The target is a VHS domain-containing protein from a eumetazoan animal, and the sequence may cover only one domain of it. The site is a largely nonpolar helical surface bordered by charged residues and loops, and the binder is an antibody Fv.

Target sequence: MGKGGGTFERLLDKATSQLLLETDWESILQICDLIRQGDTQAKYAIGAIKKKLMDKNPHVALYGLEVLESVVKNCGPDSP

Starting design: VH: EVQLVQSGPEVKKPGASIKVSCRASGYTFTRYVITWVRQAPGQGLEWMGWIIPKFDIANSAQKFQGRVTMTTDTSTSTAYMEVRSLRSDDTAVYYCARINWRPSEERDPIYWGQGTLVTVSS VL: DIVMTQSPLSLPVTLGQPASISCRSSRGLVDVRGINLLNWFQQRPGQSPRRLIHNASNRDSGVPDRFSGSGSRTDFTLKISRVEAEDVGVYYCMQNLLFPFTFGQGTKVEIK

In silico complex, binder last:
């Protein structure tokens, strides 16, 4: 709380930045690790990612979709 | 072959609702997004919004928020767009289209449904 | 919302001759990659729209090379090098820089 967002929020903002020239796979994978480790609650993470899908900038929305797809694939019921 | 087949034309009274269907075939439905565009008679095209079938998450233009609901049924590969509280200025042909969202597939054509005429008259 | 303005709105052309359609946007359409997010659509009579050009100048797969797009920032042009009978229809520009995506009002191309 309070410090302008935690590690998850910083990584999500970086991974969905309108300034990206290409997919930030490093940040996406770190987001997946935070969820797997229990450092970020999955329900909270998914909610935050879904907000990015509503961004007025399509680049932010499409990067958000890529993050969401990766989180579901890597952190879903079938993930190691 | 990619196909989007829409429901047939409808005539409605003001205040009613309409739900237009868009049945997709020839591709993995959840891999792409569906957009909805309308065209009033003799007028230009107007973007309404998009829906992500994999997650059933929709984003509609602010003009339509509160009256338009977009949904999908992945078991039948069908997208739906509902307009509530119809007004005469909702008379239009409504199109669904498959949009490629991934940068590596930018050259892929957009596939359109045939259009659904919805006429709203008293 | 980004306003897209086309000219002319009606374009009678002679078969085999070139045609040129202008589109102007109310703001620059360049993204951080340096790409102009401007598209051109064709709508033949009684048919659904078809995208011809994306990113201002890139032809979609299967679009004949007589169609070309050019321009940057706020000023864009679609050219048909030699108009054929099948090119009759309405042409729209559309920006996809920001939601909501917006179209120009259309240019009706007819054979005179």
């Amino acid at each position: 709380m309070g410090k302008g967002g935690g590690t998850f929020e910083r990584l999500l903002d970086k991974a969905t930045s309108q300034l990206l020239l290409e997919t930030d796979w490093e940040s996406i994978l770190q987001i997946c690790d935070l969820i797997r480790q229990g450092d970020t609650q999955a329900k909270y993470a998914i909610g935050a990612i879904k907000k990015k899908l509503m961004d007025k900038n399509p680049h932010v929305a499409l990067y958000g979709l890529e993050v969401l797809e990766s989180v579901v694939k890597n952190c879903g019921p079938d993930s190691p | 072959e990619v196909q989007l087949v829409q429901s047939g034309p409808e005539v409605k009274k003001p205040g009613a609702s309409i739900k237009v269907s868009c049945r997709a075939s020839g591709y993995t439905f959840t891999r792409y997004v569906i957009t909805w565009v309308r065209q009033a008679p003799g007028q230009g095209l107007e973007w309404m919004g998009w829906i992500i079938p994999k997650f059933d998450i929709a984003n509609s233009a602010q003009k339509f928020q509160g009256r338009v609901t977009m949904t999908t049924d992945t078991s039948t590969s069908t997208a739906y767009m509902e307009v509530r509280s119809l007004r005469s200025d909702d008379t239009a042909v409504y199109y669904c289209a498959r949009i490629n969202w991934r940068p590596s597939e930018e050259r892929d054509p957009i596939y359109w449904g045939q259009g659904t005429l919805v006429t709203v008259s008293s | 919302d980004i306003v897209m303005t086309q000219s002319p709105l009606s374009l009678p052309v002679t078969l085999g001759q070139p045609a040129s359609i202008s589109c102007r946007s109310s703001r620059g359409l360049v993204d951080v990659r340096g790409i102009n997010l401007l598209n051109w659509f064709q709508q033949r009579p009684g048919q659904s729209p078809r995208r011809l050009i994306h990113n201002a100048s890139n032809r979609d797969s299967g679009v004949p090379d007589r169609f070309s797009g050019s321009g940057s920032r706020t000023d864009f042009t679609l050219k048909i090098s030699r108009v054929e009978a099948e090119d009759v229809g309405v042409y729209y520009c559309m920006q996809n820089l920001l939601f909501p995506f917006t179209f120009g009002q259309g240019t009706k191309v007819e054979i005179k």

Numbering is sequential along each chain. Antibody residues are marked heavy-chain or light-chain, and unmarked ones are the target's. All structures and outcomes here are computed, and none has been checked by experiment. The starting design is the first lead.

## Candidate 1

Heavy-chain W101→S removes a CDR-H3 ring that lies across target L62, L65 and E66. Compared with the current lead, the predicted outcome is a large loss. No reliable pose emerges, probably because nothing in this design makes up for the missing nonpolar surface.

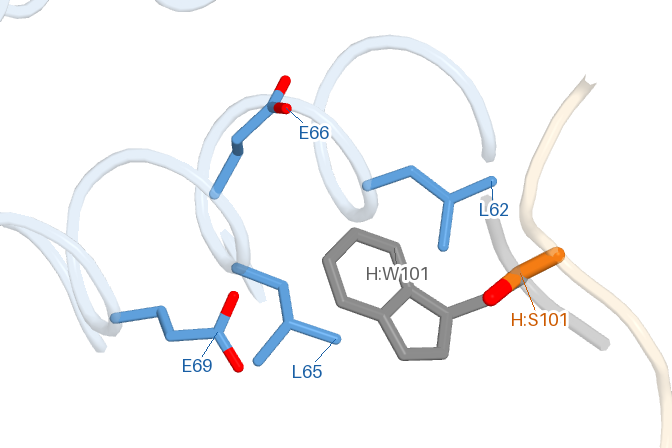
Heavy-chain W101→S, overlaid on the earlier pose, with the old side chain gray, the new one orange and target L62, L65, E66 and E69 blue. Dashes in these pictures mark polar contacts in a single prediction; only those that persist from model to model count as bonds in the text.

## Candidate 2

Light-chain R33→L replaces a CDR-L1 arginine that touches target L21 and hydrogen-bonds to H59. With it installed, the antibody is predicted to be an inferior binder. Leucine meets L19 and L21, but this greasy contact apparently cannot repay the lost hydrogen bond.

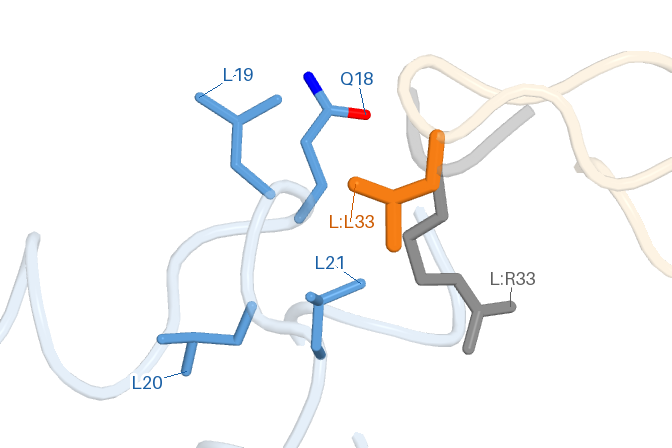
Light-chain R33→L beside target Q18 through L21, with the old binder overlaid on the new pose.

## Candidate 3

Light-chain N96→D alters a CDR-L3 residue that only grazes target P58. The change is predicted to weaken the interaction greatly, and the pose becomes uncertain. So faint a contact cannot explain that; the added charge may disturb the loop.

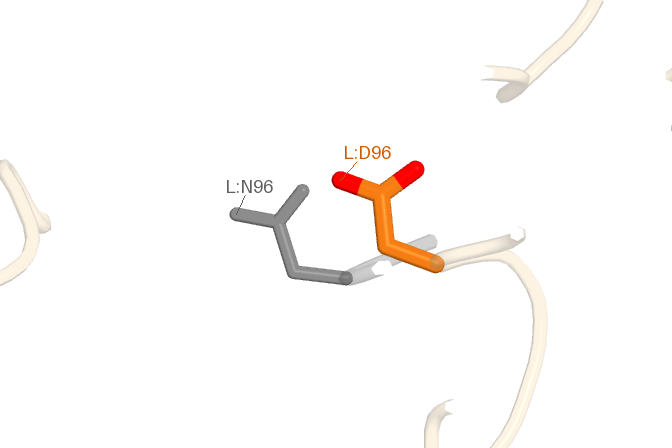
Light-chain N96→D, with no target residue near enough to draw.

## Candidate 4

Light-chain F99→M changes a CDR-L3 residue that rests against target K56 and P58 and shares a backbone hydrogen bond with K56. The computed result is a heavy loss, with no dependable pose. Flexible methionine may brace that backbone pairing poorly.

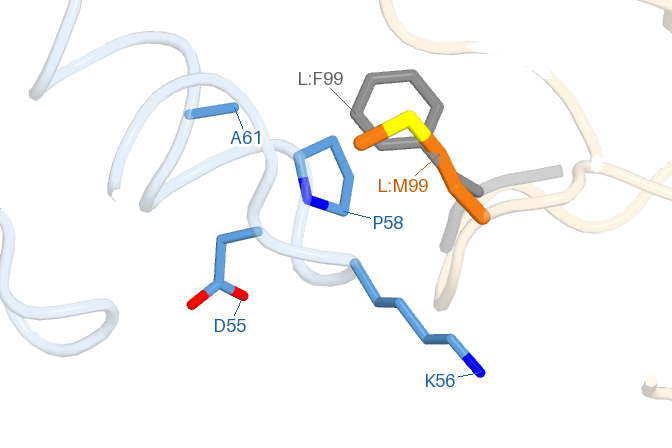
Light-chain F99→M near target D55, K56, P58 and A61.

## Candidate 5

Heavy-chain V33→I enlarges a CDR-H1 residue that brushes target L65. This gives a superior binder in the prediction and becomes the current lead.

Isoleucine only skims L62 and L65, but heavy-chain W101 now reaches E69, light-chain V32 reaches L21, and light-chain F99 reaches N57. The extra carbon may help the surrounding loops settle.

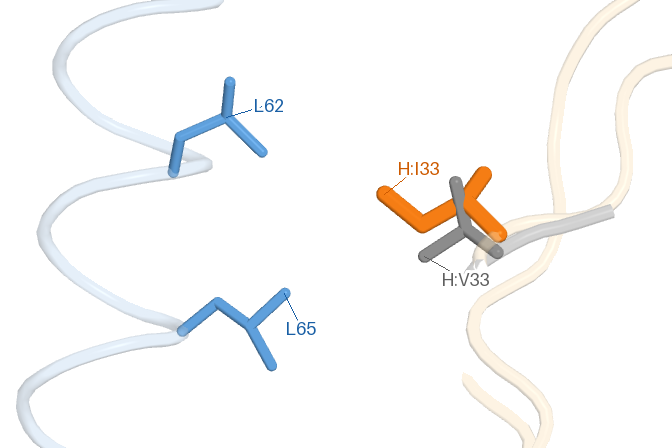
Heavy-chain V33→I beside target L62 and L65.

## Candidate 6

Light-chain F101→M replaces a CDR-L3 ring seated against target P58. The modelled interaction weakens sharply. Methionine keeps no consistent hold on the target, suggesting that the proline needs a flat aromatic face here.

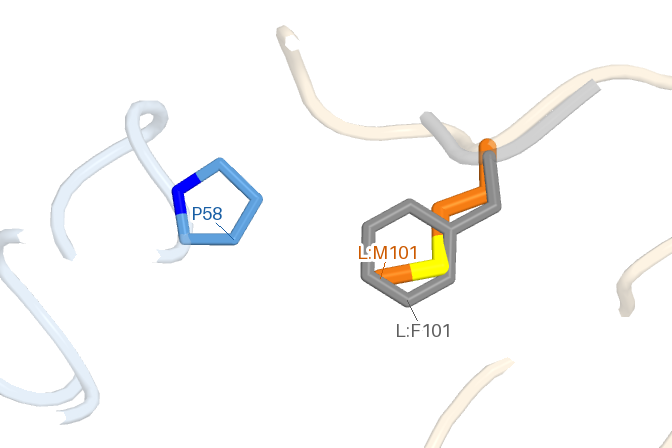
Light-chain F101→M beside target P58.

## Candidate 7

Heavy-chain F55→Y adds a hydroxyl to the CDR-H2 ring covering target L65, L68, E69 and V72. Against the current lead, the prediction is a large loss. The antibody takes a different pose, with tyrosine against L62 and L65. The original, mostly nonpolar patch probably has no place for a hydroxyl.

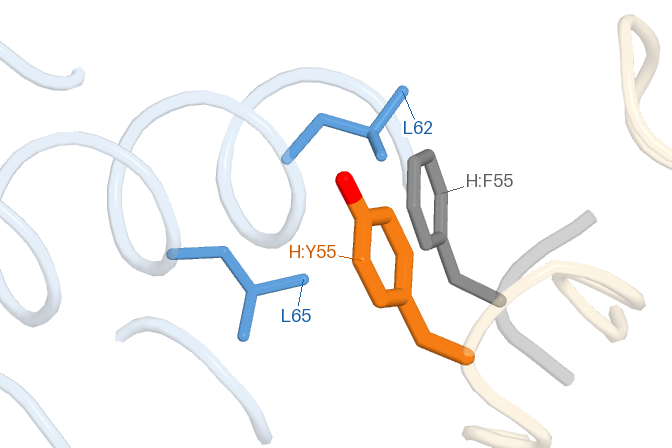
Heavy-chain F55→Y near target L62 and L65, with the old binder overlaid on the new pose.

## Candidate 8

Heavy-chain I99→Q and W101→S come together in CDR-H3. The isoleucine makes no lasting target contact, while the tryptophan spans L62, L65, E66 and E69. The pair is expected to make a far inferior binder. No reliable pose forms, as with the serine alone, so the glutamine's own effect is unknown.

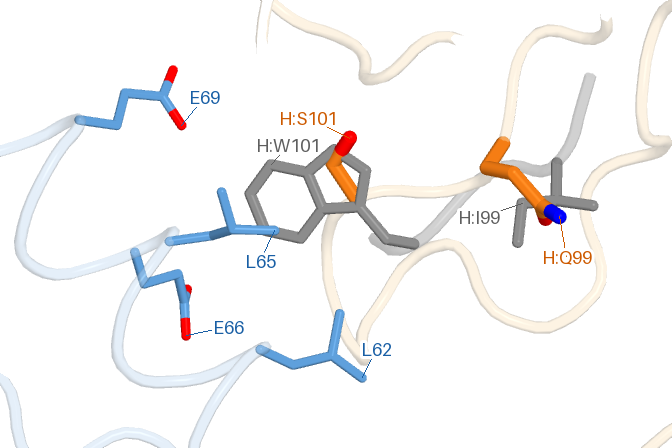
Heavy-chain I99→Q and W101→S with target L62, L65, E66 and E69.

## Candidate 9

Heavy-chain P103→V alters a CDR-H3 residue with no stable target contact, and light-chain F99→L trims the ring touching K56, N57 and P58. Together they weaken the predicted interaction.

Valine reaches H59, L62 and Y63, and leucine holds only K56, backbone bond included. Heavy-chain W101 loses L62, and light-chain D31 loses its hydrogen bond to H59. Removing proline may loosen CDR-H3, but neither change is isolated here.

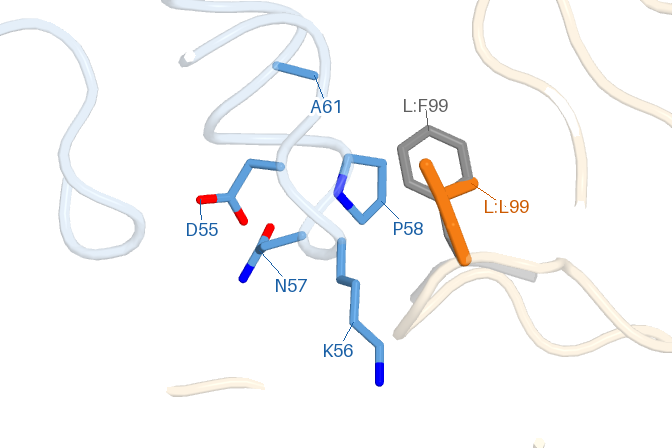
Light-chain F99→L near target K56, N57 and P58.

## Candidate 10

Light-chain L37→F enlarges a CDR-L1 residue that just reaches target H59. The computed outcome is a wash, and the current lead stays. The ring settles against H59, which gains a backbone-mediated hydrogen bond with light-chain N96 but loses its bond to light-chain D31. The exchange seems about even.

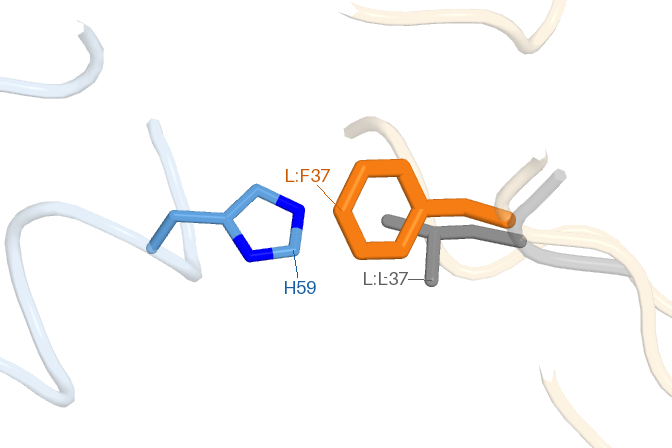
Light-chain L37→F beside target H59.

## Candidate 11

Heavy-chain N59→Y changes a CDR-H2 residue skimming target L53, M54 and D55, while light-chain F99→W enlarges the ring against K56, N57 and P58. The antibody is predicted to be a poorer binder.

Tyrosine finds no regular partner. Tryptophan still touches K56 and P58 and hydrogen-bonds to the D55 backbone, but the backbone pairing with K56 is gone. That may be the cost, though either change could be responsible.

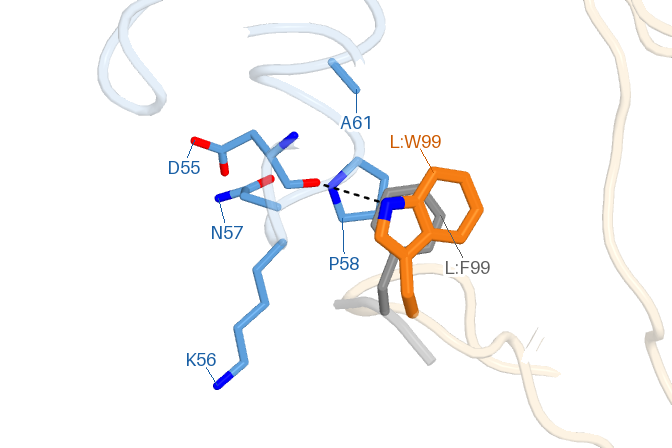
Light-chain F99→W near target D55, K56 and P58.

## Candidate 12

Heavy-chain W101→S again removes the ring over target L62, L65, E66 and E69, this time with heavy-chain R107→I, at a CDR-H3 position lacking any lasting target contact. The pair strengthens the modelled interaction, and both changes enter the current lead.

Serine merely brushes L62 and L65, but isoleucine covers P58, H59 and L62, and heavy-chain P103 reaches Y63. The loop seems to have traded one hydrophobic anchor for another. The isoleucine is never tried alone, so the gain belongs to the pair.

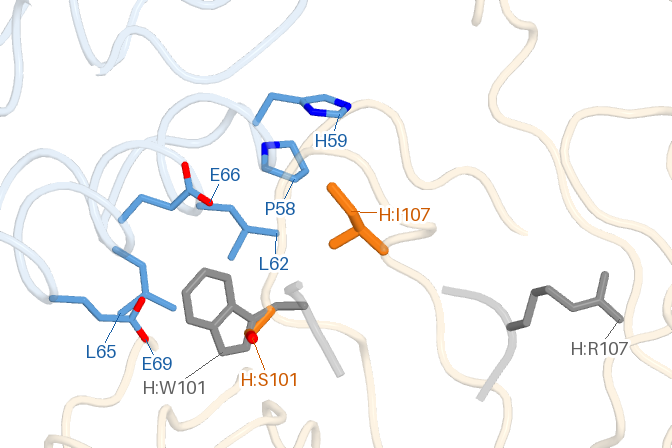
Heavy-chain W101→S and R107→I with target P58, H59, L62, L65, E66 and E69.

## Candidate 13

Heavy-chain I107→N puts an amide in place of the side chain covering target P58, H59 and L62. The predicted result is a large loss, without a trustworthy pose. Asparagine is similar in size but polar, which supports the idea that this position anchors through hydrophobic contact.

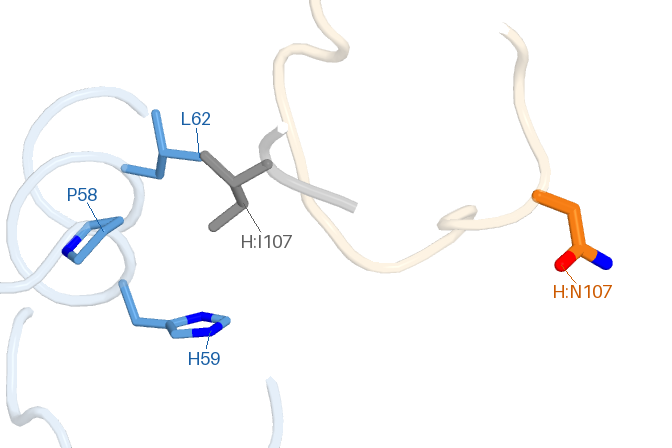
Heavy-chain I107→N, overlaid on the earlier pose, near target P58, H59 and L62.

## Candidate 14

Heavy-chain I52→L changes a CDR-H2 contact with target L65, and heavy-chain P103→T replaces a proline now lying against L62, Y63 and E66. With both installed, the binder is expected to be far inferior. Leucine keeps L65, whereas threonine drifts off the target. The proline is the likelier loss, though the changes are not separated.

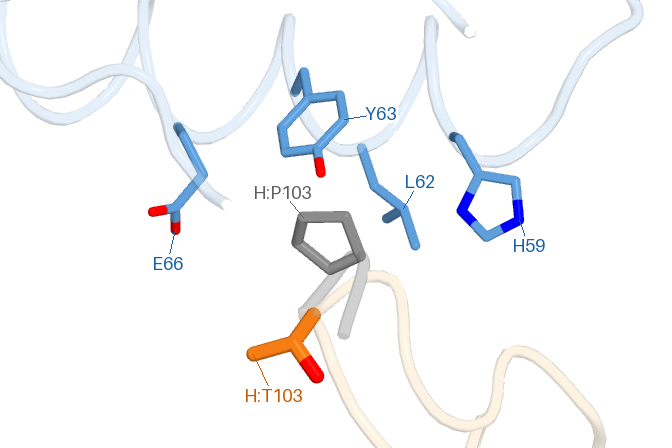
Heavy-chain P103→T near target H59, L62, Y63 and E66.

## Candidate 15

Light-chain F99→L now comes alone, replacing the ring that touches target K56 and P58. It strengthens the predicted interaction and joins the current lead.

Leucine keeps the K56 contact and backbone bond but gives up P58. Heavy-chain W50 moves from L53 to P58, and heavy-chain K54 touches E69. A compact, branched side chain may support the pairing while letting neighbours close in. Candidate 9 included this change too, but with the proline removed and a different CDR-H3.

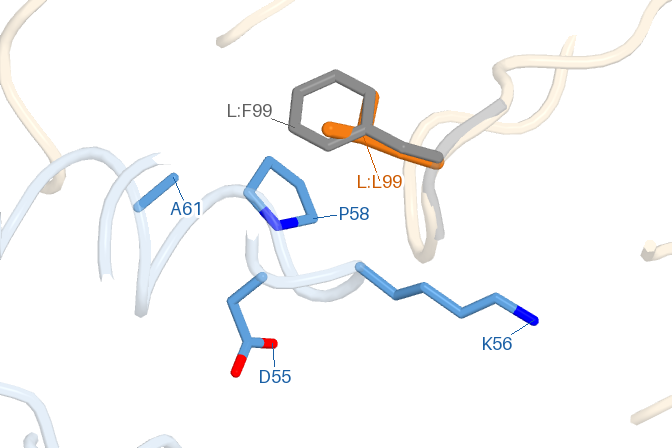
Light-chain F99→L near target D55, K56, P58 and A61.

## Candidate 16

Light-chain L97→F and L99→Y put two rings into CDR-L3. The first leucine grazes target N57 and P58, and the second holds K56. The computed outcome is a severe loss. No credible pose remains, perhaps because the added bulk crowds the backbone pairing.

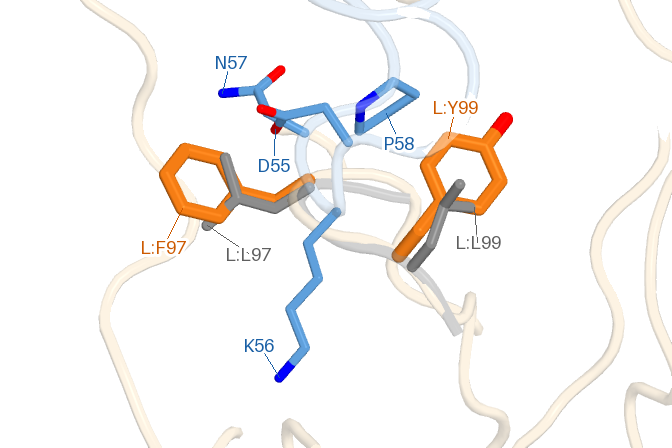
Light-chain L97→F and L99→Y, overlaid on the earlier pose, near target D55 through P58.

## Candidate 17

Light-chain L97→F is tried by itself, at the position grazing target N57 and P58. The prediction is an equivalent binder, and the current lead stays. The ring only brushes P58. Its neutrality points to the tyrosine, alone or in combination, as the trouble in candidate 16.

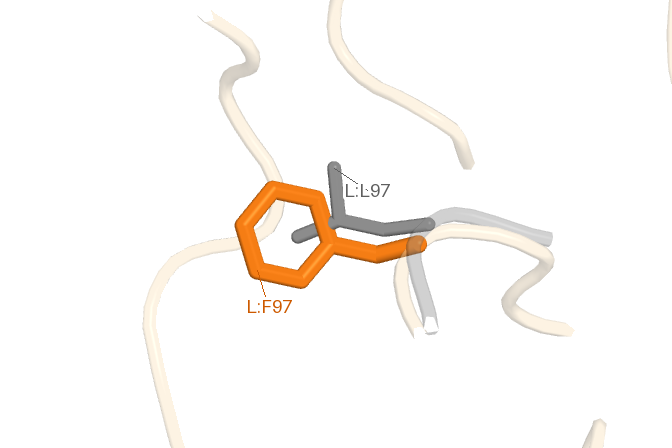
Light-chain L97→F, with no target residue near enough to draw.

## Candidate 18

Heavy-chain R102→L replaces a CDR-H3 arginine salt-bridged to target E66 and E69, and light-chain L98→G removes a side chain touching N57. The pair greatly weakens the modelled interaction.

Leucine retains only a contact with E66, and glycine skims K56 and P58. Heavy-chain I107 also slips off P58 and H59. The lost salt bridges are a plausible cause, but glycine may loosen CDR-L3 as well.

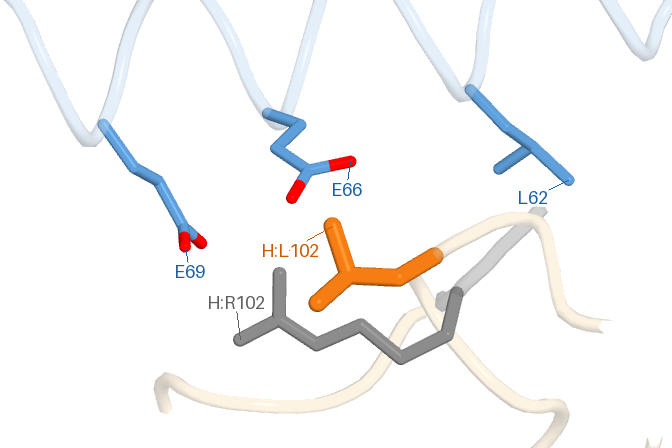
Heavy-chain R102→L near target L62, E66 and E69.

## What the target wants

The best design is candidate 15, carrying heavy-chain V33→I, W101→S and R107→I with light-chain F99→L. Its interface is confidently modelled, and it is predicted to bind far better than the start.

Final design: VH: EVQLVQSGPEVKKPGASIKVSCRASGYTFTRYIITWVRQAPGQGLEWMGWIIPKFDIANSAQKFQGRVTMTTDTSTSTAYMEVRSLRSDDTAVYYCARINSRPSEEIDPIYWGQGTLVTVSS VL: DIVMTQSPLSLPVTLGQPASISCRSSRGLVDVRGINLLNWFQQRPGQSPRRLIHNASNRDSGVPDRFSGSGSRTDFTLKISRVEAEDVGVYYCMQNLLLPFTFGQGTKVEIK

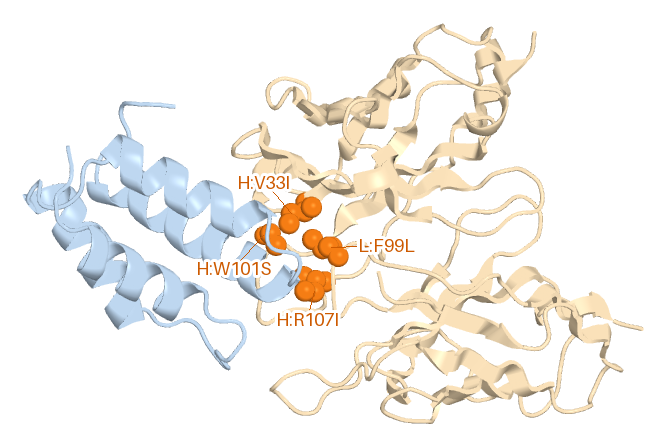
The final complex, with the target pale blue, the binder pale orange and the changed side chains as orange spheres.

The predictions favor nonpolar cover along the target's helical face: heavy-chain F55 over L65, L68 and V72, heavy-chain I107 over P58, H59 and L62, and light-chain F101 against P58, with isoleucine at heavy-chain position 33 in support. At K56 they favor a backbone hydrogen bond from a compact leucine at light-chain position 99. Heavy-chain P103 against Y63 and the positive charge of heavy-chain R102 facing E66 and E69 also look worth keeping, though both were changed only in pairs.

The predictions argue against polar groups at heavy-chain positions 55 and 107, methionine at light-chain 99 or 101, aspartate at light-chain 96, and removing heavy-chain W101 without supplying another hydrophobic anchor.